The starting design was an antibody Fv set against a cupin from Pseudomonadota, with its heavy chain on a hydrophobic stretch of strands and both chains on the neighbouring loops.

Target: MALDHAQPLDIINVQPLAGKLQDVKTHSLLKTGKLQLMRLVLAADQSVPEHQVPGEITIQCLEGQAVVSTPGLSRTLGAGELMALSGGEPHALKATTAASLLVTILLNP

Starting design: VH: QVQLVQSGAEVKKPGASVKVSCKAFGYTFTSFPIHWVRQAPGQGLEWVGWIVIIYDTKNYAQKFQGRVTMTRDTSISTAYMELSRLRSDDTAVYYCARNRPGGLAIAIWGQGTMVTVSS VL: DIQMTQSPSSVSASVGDRVTIACRASESVRSYLNWYQQRPGKAPQLLIYAASSLQSGVPSRFSGSGSGTDFTLTINSLQPEDFATYYCQQSLSVRHTFGGGTKLEIK

In silico complex, binder last:
């Protein structure tokens, strides 16, 4: 099982890690020239302070709960919920429970 | 207690490359981007680029596109900046830096690494 | 990229004076405008973030104002340690940019 680098056409398992969540660190799932998929693993109360990426990004909660904050807006994501952000949009994350998130990043926009 | 410690001064010839390291202490390395900012002698501050550590995504100032590469090694909490095809006007102090806990302002600066490019 | 223009490029003032330094962005940076102080031979230090918020440990004689494209750093009642170079910096765009600096010198 190659968790860091799937290839196009590979099946990527994004189901909740559940009991294994505490044993897995944030890692890349697939990275091509134009696309990156990551599983973000956050402990309860862990924050990723404000940051930005050039391309459009989606943040999908796979399990647990996390807040996505932008200037003037905070949204809580639960399992199965997803938020998209325009390229360059400053944002922060805070896990309110232990969580894993699927992050999709458009590269080289 | 939060600290960024950079590698030592470098002397290079035109055409060479330099790789500067920046080791992070006292915080969760993956939670914050690392900026690289340079300052030529007697000149102002110039943003070179940043790496968003958690995503391993990079964005470089336009004038450095094609010559700079920013990388990181999360196992040793270290960021790197490599600048290639050096020329004399690349002579500068190179800083790595980290955001304050809230927002995008830079609050933590490394001690700086002097890179001198001379024939 | 967003160009940041500082004025004046230098200013002479006396201890006790009030000084203002301007920073103009080529397009709106909303409130993503930061101010830094740099003394010779030292790394820059953050003074003001988010246009008007005072960084912890910075004396209250420093203040920032503005939004969008026009910003001001004000230093009330200059002290000897305030003679330094000041930089604005926008952090809204993914390609951050600094202003050219304003050198504050003793008269």
């Amino acid at each position: 099982m190659a968790l860091d680098h799937a290839q196009p056409l590979d099946i990527i398992n994004v189901q909740p890690l559940a009991g294994k969540l505490q044993d897995v660190k944030t890692h890349s799932l697939l990275k091509t020239g134009k696309l990156q998929l990551m599983r973000l693993v956050l402990a309860a109360d862990q924050s990723v302070p404000e940051h930005q990426v050039p391309g459009e990004i989606t943040i999908q909660c796979l399990e647990g709960q996390a807040v996505v904050s932008t200037p003037g807006l905070s949204r809580t994501l639960g399992a199965g919920e997803l938020m998209a952000l325009s390229g360059g949009e400053p944002h922060a994350l805070k896990a309110t429970t232990a969580a894993s998130l699927l992050v999709t990043i458009l590269l080289n926009p | 207690q939060v600290q960024l410690v950079q590698s030592g001064a470098e002397v290079k010839k035109p055409g060479a490359s330099v790789k500067v390291s920046c080791k992070a202490f006292g915080y969760t390395f993956t939670s914050f981007p690392i900026h690289w900012v340079r300052q030529a002698p007697g000149q102002g501050l110039e943003w070179v680029g940043w790496i968003v550590i958690i995503y391993d995504t990079k964005n470089y100032a336009q004038k450095f596109q094609g010559r700079v590469t920013m990388t990181r090694d999360t196992s040793i909490s270290t960021a790197y900046m490599e600048l290639s095809r050096l020329r004399s006007d690349d002579t500068a102090v190179y800083y790595c830096a980290r955001n304050r806990p809230g927002g995008l302002a830079i609050a933590i600066w490394g001690q700086g690494t002097m890179v001198t490019v001379s024939s | 990229d967003i160009q940041m223009t500082q004025s004046p490029s230098s200013v002479s003032a006396s201890v006790g004076d009030r000084v203002t330094i301007a920073c103009r962005a080529s397009e709106s940076v909303r409130s993503y405008l930061n101010w830094y102080q740099q003394r010779p031979g030292k790394a820059p230090q953050l003074l003001i973030y988010a246009a008007s918020s005072l960084q912890s440990g910075v004396p209250s004689r420093f203040s920032g104002s503005g939004s969008g494209t026009d910003f001001t750093l004000t230093i009330n009642s200059l002290q000897p340690e305030d003679f330094a170079t000041y930089y604005c910096q926008q952090s809204l765009s993914v390609r951050h940019t600094f202003g050219g600096g304003t050198k504050l010198e003793i008269k």

All structures and effects described here came from computation rather than experiment. Binder residues are prefixed H: (heavy) or L: (light) and numbered sequentially along each chain; target residues have no prefix.

In CDR-H2, H:I54, H:Y55 and H:T57 covered the strands. H:W50, H:L104, L:Y32 and CDR-L3 gathered around the target loop from E50 to P54. Each variant made one swap in the running best, initially this design, and only improvements were carried forward.

## Variant 1: H:Y55F

H:Y55 lay against M38, L40, H51, V53, I57, V103 and I105, hydrogen-bonding to H51 and, through its backbone, to Q36. In the presence of H:Y55F, predicted binding appeared diminished. Phenylalanine kept the backbone bond but lost the H51 bond and contact with L40, V53 and I57. The hydroxyl probably helped seat the ring.

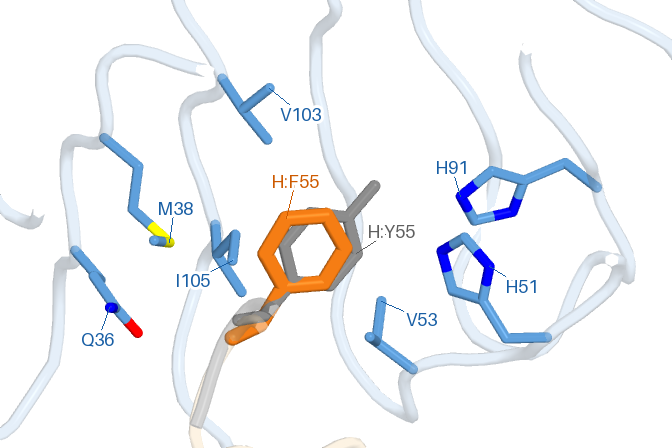
H:Y55F near Q36, M38 and H51, with the old side chain gray, the new one orange and target residues blue. The close-ups each come from a single predicted structure, whose polar contacts are dashed; some don't hold up in repeat predictions, and the text doesn't count them.

## Variant 2: H:F32Y

H:F32, in CDR-H1, rested on P49. With H:F32Y, the binder was expected to hold the target much as before. Tyrosine made the same contact, suggesting that the ring sufficed.

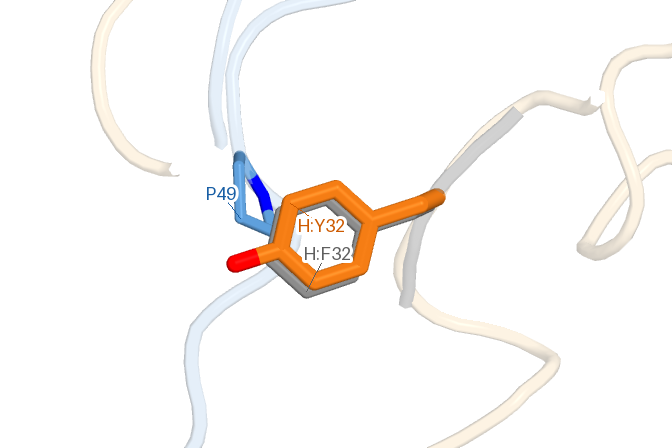
H:F32Y beside P49.

## Variant 3: H:G103N

H:G103, in CDR-H3, only grazed E50. When H:G103N was introduced, binding was predicted to weaken. Asparagine gained no contacts, and H:S31 lost its hydrogen bond to the S47 backbone. The loop may have needed glycine's conformational freedom.

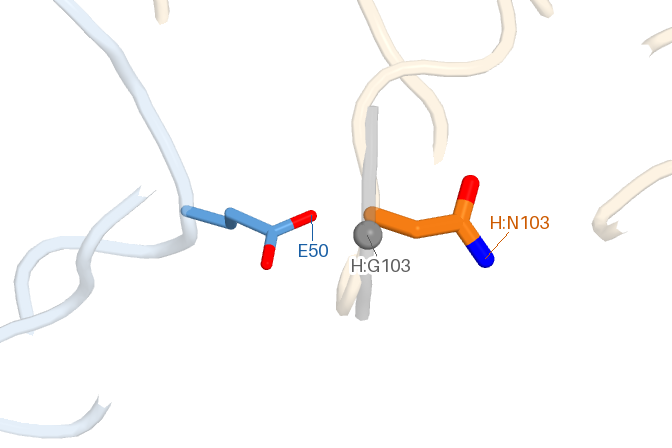
H:G103N beside E50.

## Variant 4: L:V94Y

L:V94, in CDR-L3, touched Q52, P54 and G88. By the model's reckoning, the L:V94Y variant was a weaker binder than the running best. Tyrosine reached no new partners, and the bond from H:S31 to S47 disappeared. Its bulk perhaps shifted the binder.

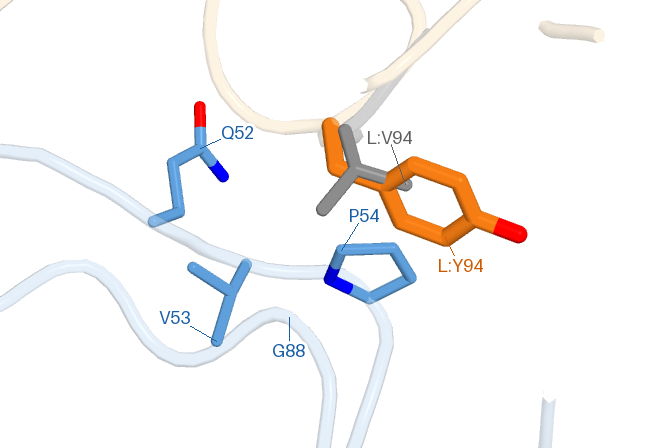
L:V94Y among Q52, P54 and G88.

## Variant 5: H:Y55R

The H:Y55 ring occupied the hydrophobic patch around M38, V103 and I105. In the presence of H:Y55R, computed binding appeared greatly diminished. The binder could not be placed reliably, leaving its contacts unknown. Burying a charge among nonpolar side chains was a likely cause.

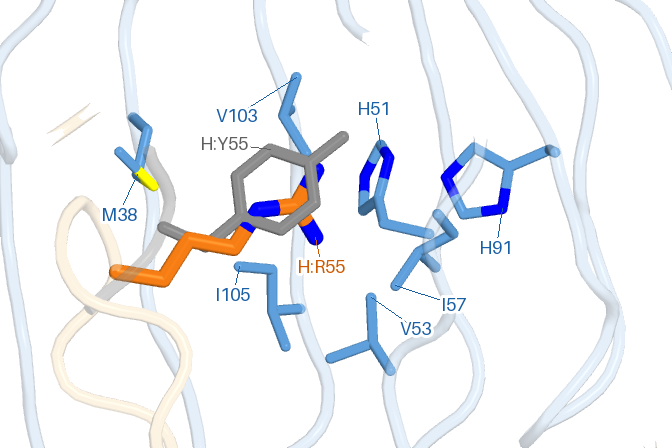
H:Y55R with M38, H51, V103 and I105.

## Variant 6: L:L92G

L:L92, in CDR-L3, made a backbone hydrogen bond to Q52. With L:L92G, the binder was predicted to bind more avidly, and it became the running best. Glycine itself hardly met Q52, but the backbones of L:S91 and L:S93 both bonded to that residue, and H:L104 settled against it. A more pliable loop apparently traded one bond for two.

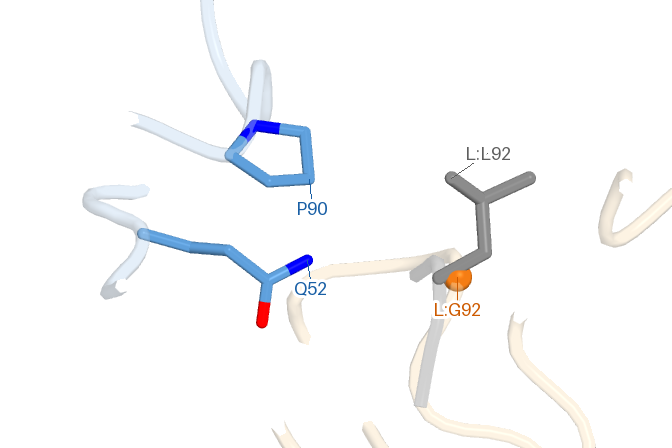
L:L92G near Q52 and P90.

## Variant 7: L:G92R

L:G92 brushed Q52 while its neighbours held it. When L:G92R was introduced, modelled binding weakened. Arginine gained a backbone bond to Q52, so the contacts did not explain the decline. Since leucine also trailed glycine, the loop may have fitted best without a side chain here.

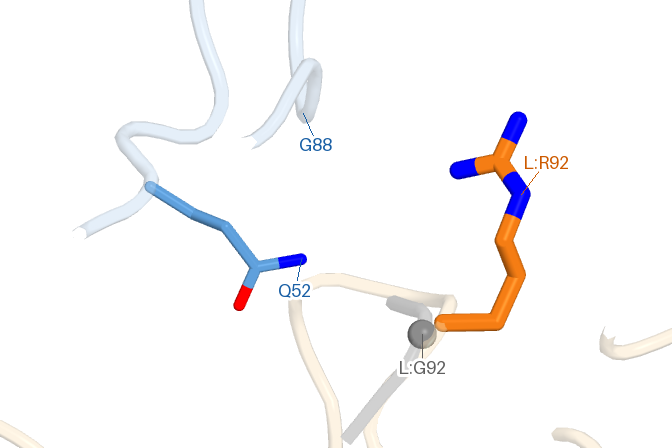
L:G92R near Q52 and G88.

## Variant 8: H:G102Y

H:G102, in CDR-H3, had no lasting contact with the target. By the model's reckoning, the H:G102Y variant was about as good a binder as the running best. Tyrosine found no partner either, presumably lying outside the interface.

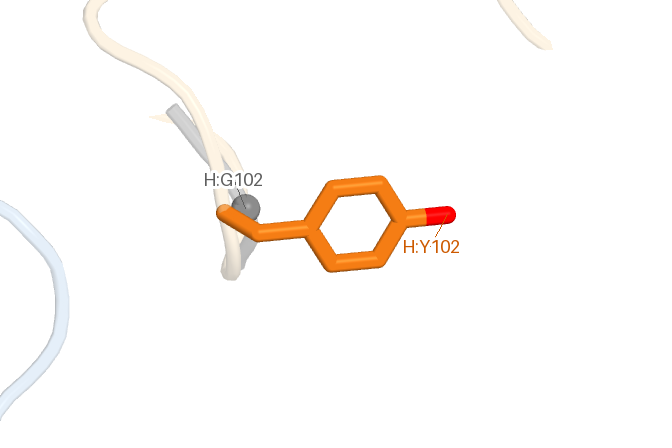
H:G102Y, with no target residue near enough to show.

## Variant 9: H:T57I

H:T57, in CDR-H2, touched only I105. In the presence of H:T57I, predicted binding appeared enhanced, and the swap joined L:L92G in the running best. Isoleucine reached V53 and L107 as well, while H:K58 no longer sat near the like-charged K31. H:Y55 lost its bond and packing with H51. Replacing a hydroxyl with hydrocarbon probably suited this nonpolar surface.

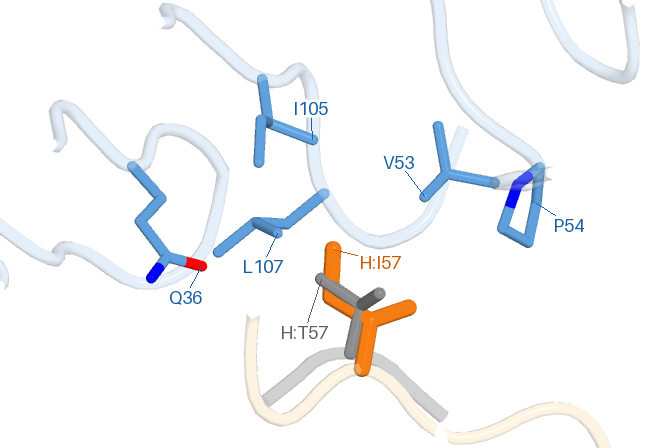
H:T57I among V53, I105 and L107.

## Variant 10: L:Y32T

L:Y32, in CDR-L1, hydrogen-bonded to E50 and lay against P71 and P90. With L:Y32T, the binder was expected to bind far less avidly. Threonine kept none of these contacts. A salt bridge from L:R30 to E89 also vanished, as did the contacts of L:S91 and H:L104 with Q52. The short side chain probably left this region unsupported, and renewed heavy-chain contacts with H51 did not compensate.

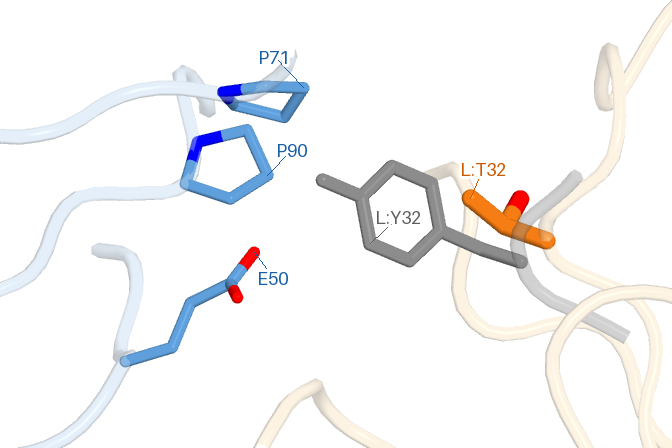
L:Y32T with E50, P71 and P90.

## Variant 11: H:A105G

H:A105, in CDR-H3, had no steady partner on the target. When H:A105G was introduced, computed binding stayed about the same. Glycine likewise had none. H:L104 left Q52 and P90 while H:V52 and H:Y55 closed on H51, changes that may have cancelled out.

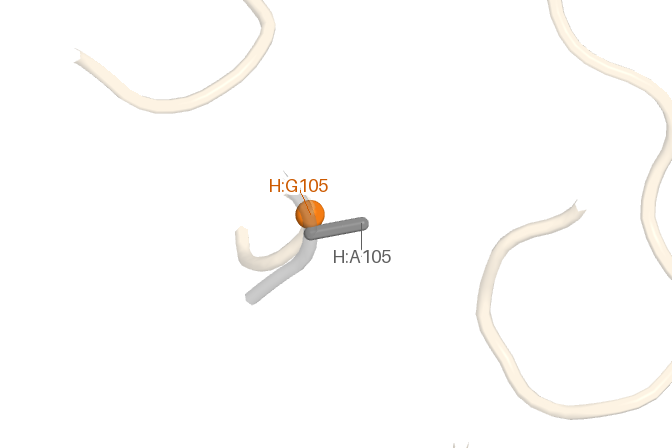
H:A105G, with no target residue within drawing range.

## Variant 12: H:Y55H

H:Y55 now contacted M38, L40, V53, V103 and I105, with its backbone bonded to Q36. By the model's reckoning, the H:Y55H variant bound more weakly than the running best. Histidine bonded to Q36 and, through its backbone, to K31, but packed against only M38 and I105. The smaller, more polar ring seemingly covered too little of the patch.

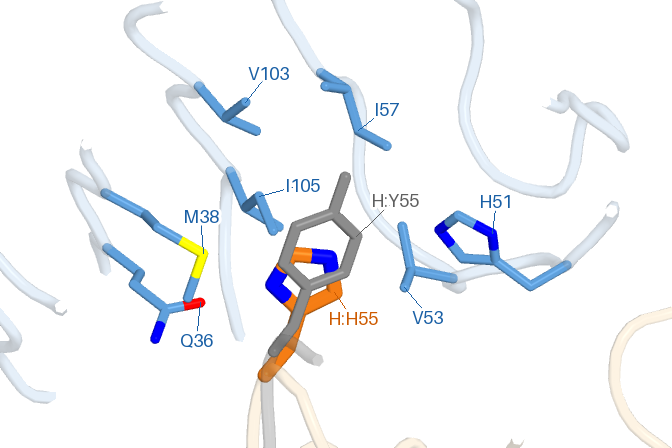
H:Y55H near Q36, M38 and I105.

## Variant 13: L:Y32N

L:Y32 spanned E50, P71 and P90. In the presence of L:Y32N, predicted binding appeared sharply diminished. Asparagine made no stable contact, and the E89 salt bridge and the same two Q52 contacts were lost again. As with threonine, polarity apparently could not replace the ring's reach and its flat face against the prolines.

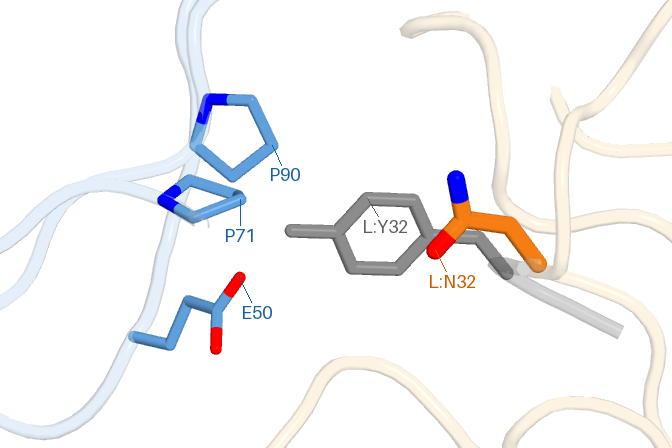
L:Y32N with E50, P71 and P90.

## Variant 14: H:I57V

H:I57 rested on V53, I105 and L107. With H:I57V, the binder was expected to bind much as before, so isoleucine stayed. Valine lost L107, H:Y55 regained H51, and H:K58 again approached K31. Isoleucine's advantage over threonine therefore probably lay in what valine shared: a nonpolar side chain touching both V53 and I105.

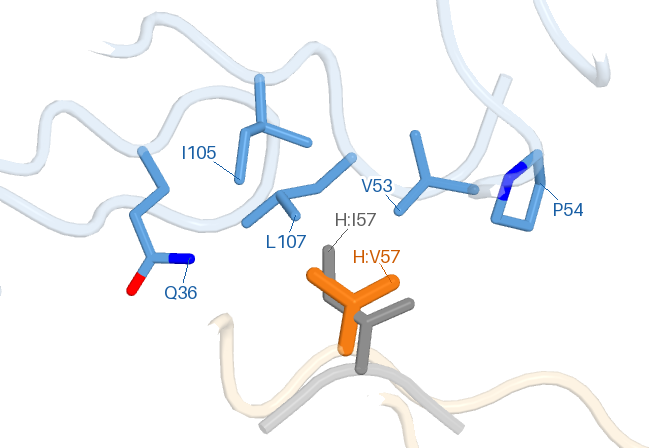
H:I57V among V53, I105 and L107.

## Variant 15: H:G103T

H:G103 still skimmed E50. When H:G103T was introduced, binding was predicted to weaken. Threonine touched E50 just as lightly, and the contacts offered no explanation. Together with asparagine, it suggested that this loop position accommodated side chains poorly.

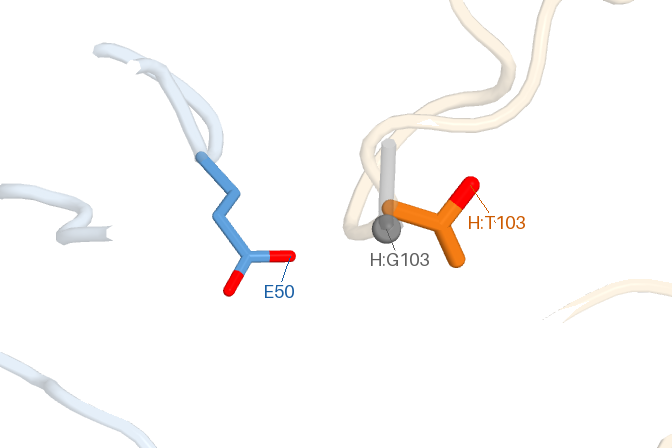
H:G103T beside E50.

## Variant 16: L:S93A

L:S93, in CDR-L3, held Q52 through a backbone hydrogen bond. By the model's reckoning, the L:S93A variant bound about as well as the running best. Alanine kept the bond, and L:V94 gained contact with G88. The serine hydroxyl was apparently dispensable because the main chain did the work.

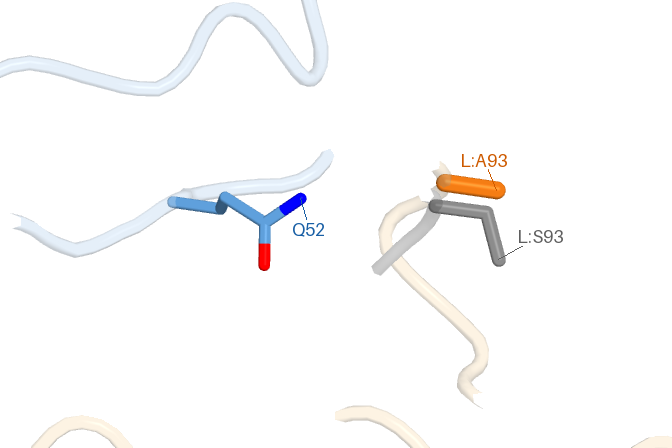
L:S93A beside Q52.

## Variant 17: H:Y55M

H:Y55 covered M38, L40, V53, V103 and I105. In the presence of H:Y55M, modelled binding appeared diminished. Methionine lost L40 and V103, and its backbone bonded to K31 instead of Q36. H:I54 also left V48. Hydrophobicity alone seemed insufficient without tyrosine's broad, rigid shape.

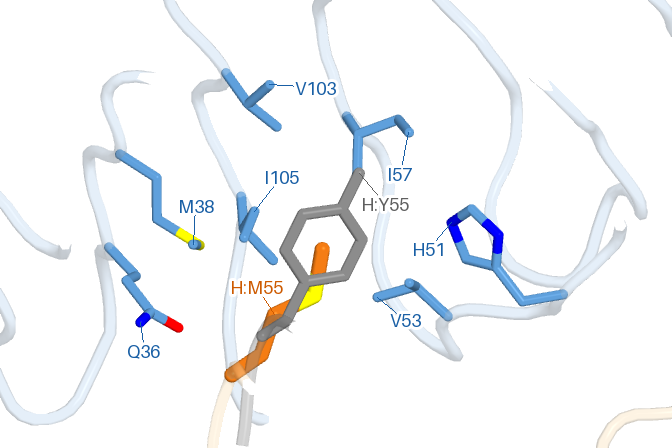
H:Y55M near M38, V53, V103 and I105.

## Variant 18: H:V52I

H:V52, in CDR-H2, made only glancing contact with H51 and Q52. With H:V52I, the binder was predicted to bind about as before. Isoleucine engaged them no more closely, so its extra carbon presumably added little.

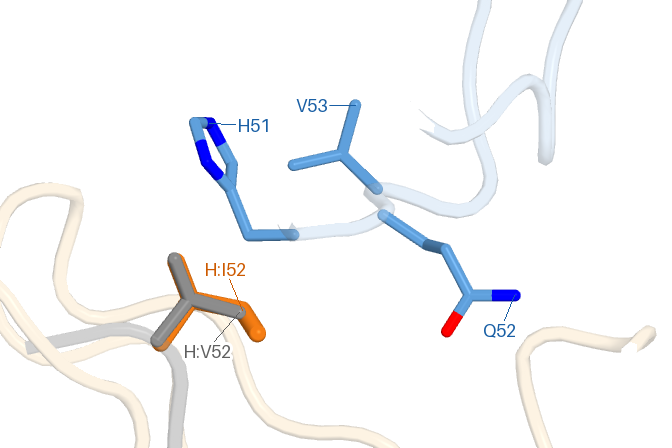
H:V52I near H51, Q52 and V53.

## The final design and its target

Overall best design: VH: QVQLVQSGAEVKKPGASVKVSCKAFGYTFTSFPIHWVRQAPGQGLEWVGWIVIIYDIKNYAQKFQGRVTMTRDTSISTAYMELSRLRSDDTAVYYCARNRPGGLAIAIWGQGTMVTVSS VL: DIQMTQSPSSVSASVGDRVTIACRASESVRSYLNWYQQRPGKAPQLLIYAASSLQSGVPSRFSGSGSGTDFTLTINSLQPEDFATYYCQQSGSVRHTFGGGTKLEIK

This design carried L:L92G and H:T57I. It was predicted to bind far better than the starting design, although its interface was modelled with only moderate confidence.

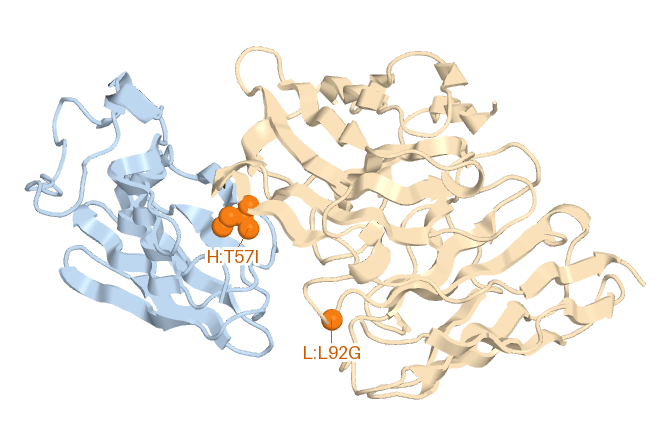
The final complex, with the target pale blue, the binder pale orange and the swaps L:L92G and H:T57I as orange spheres.

On the target's strands, the predictions favored broad nonpolar coverage: tyrosine at H:55, supported by H:I54 and by isoleucine or valine at H:57. On its loops, they favored tyrosine at L:32 to span E50, P71 and P90, and glycine at L:92, which appeared to let the flanking backbone hold Q52.

They disfavored phenylalanine, histidine, methionine and especially arginine at H:55, short polar residues at L:32, a bulky ring at L:94, and the side chains tried in place of glycine at L:92 and H:103. Extra bulk at the fringe, as at H:52 and H:102, brought no predicted gain.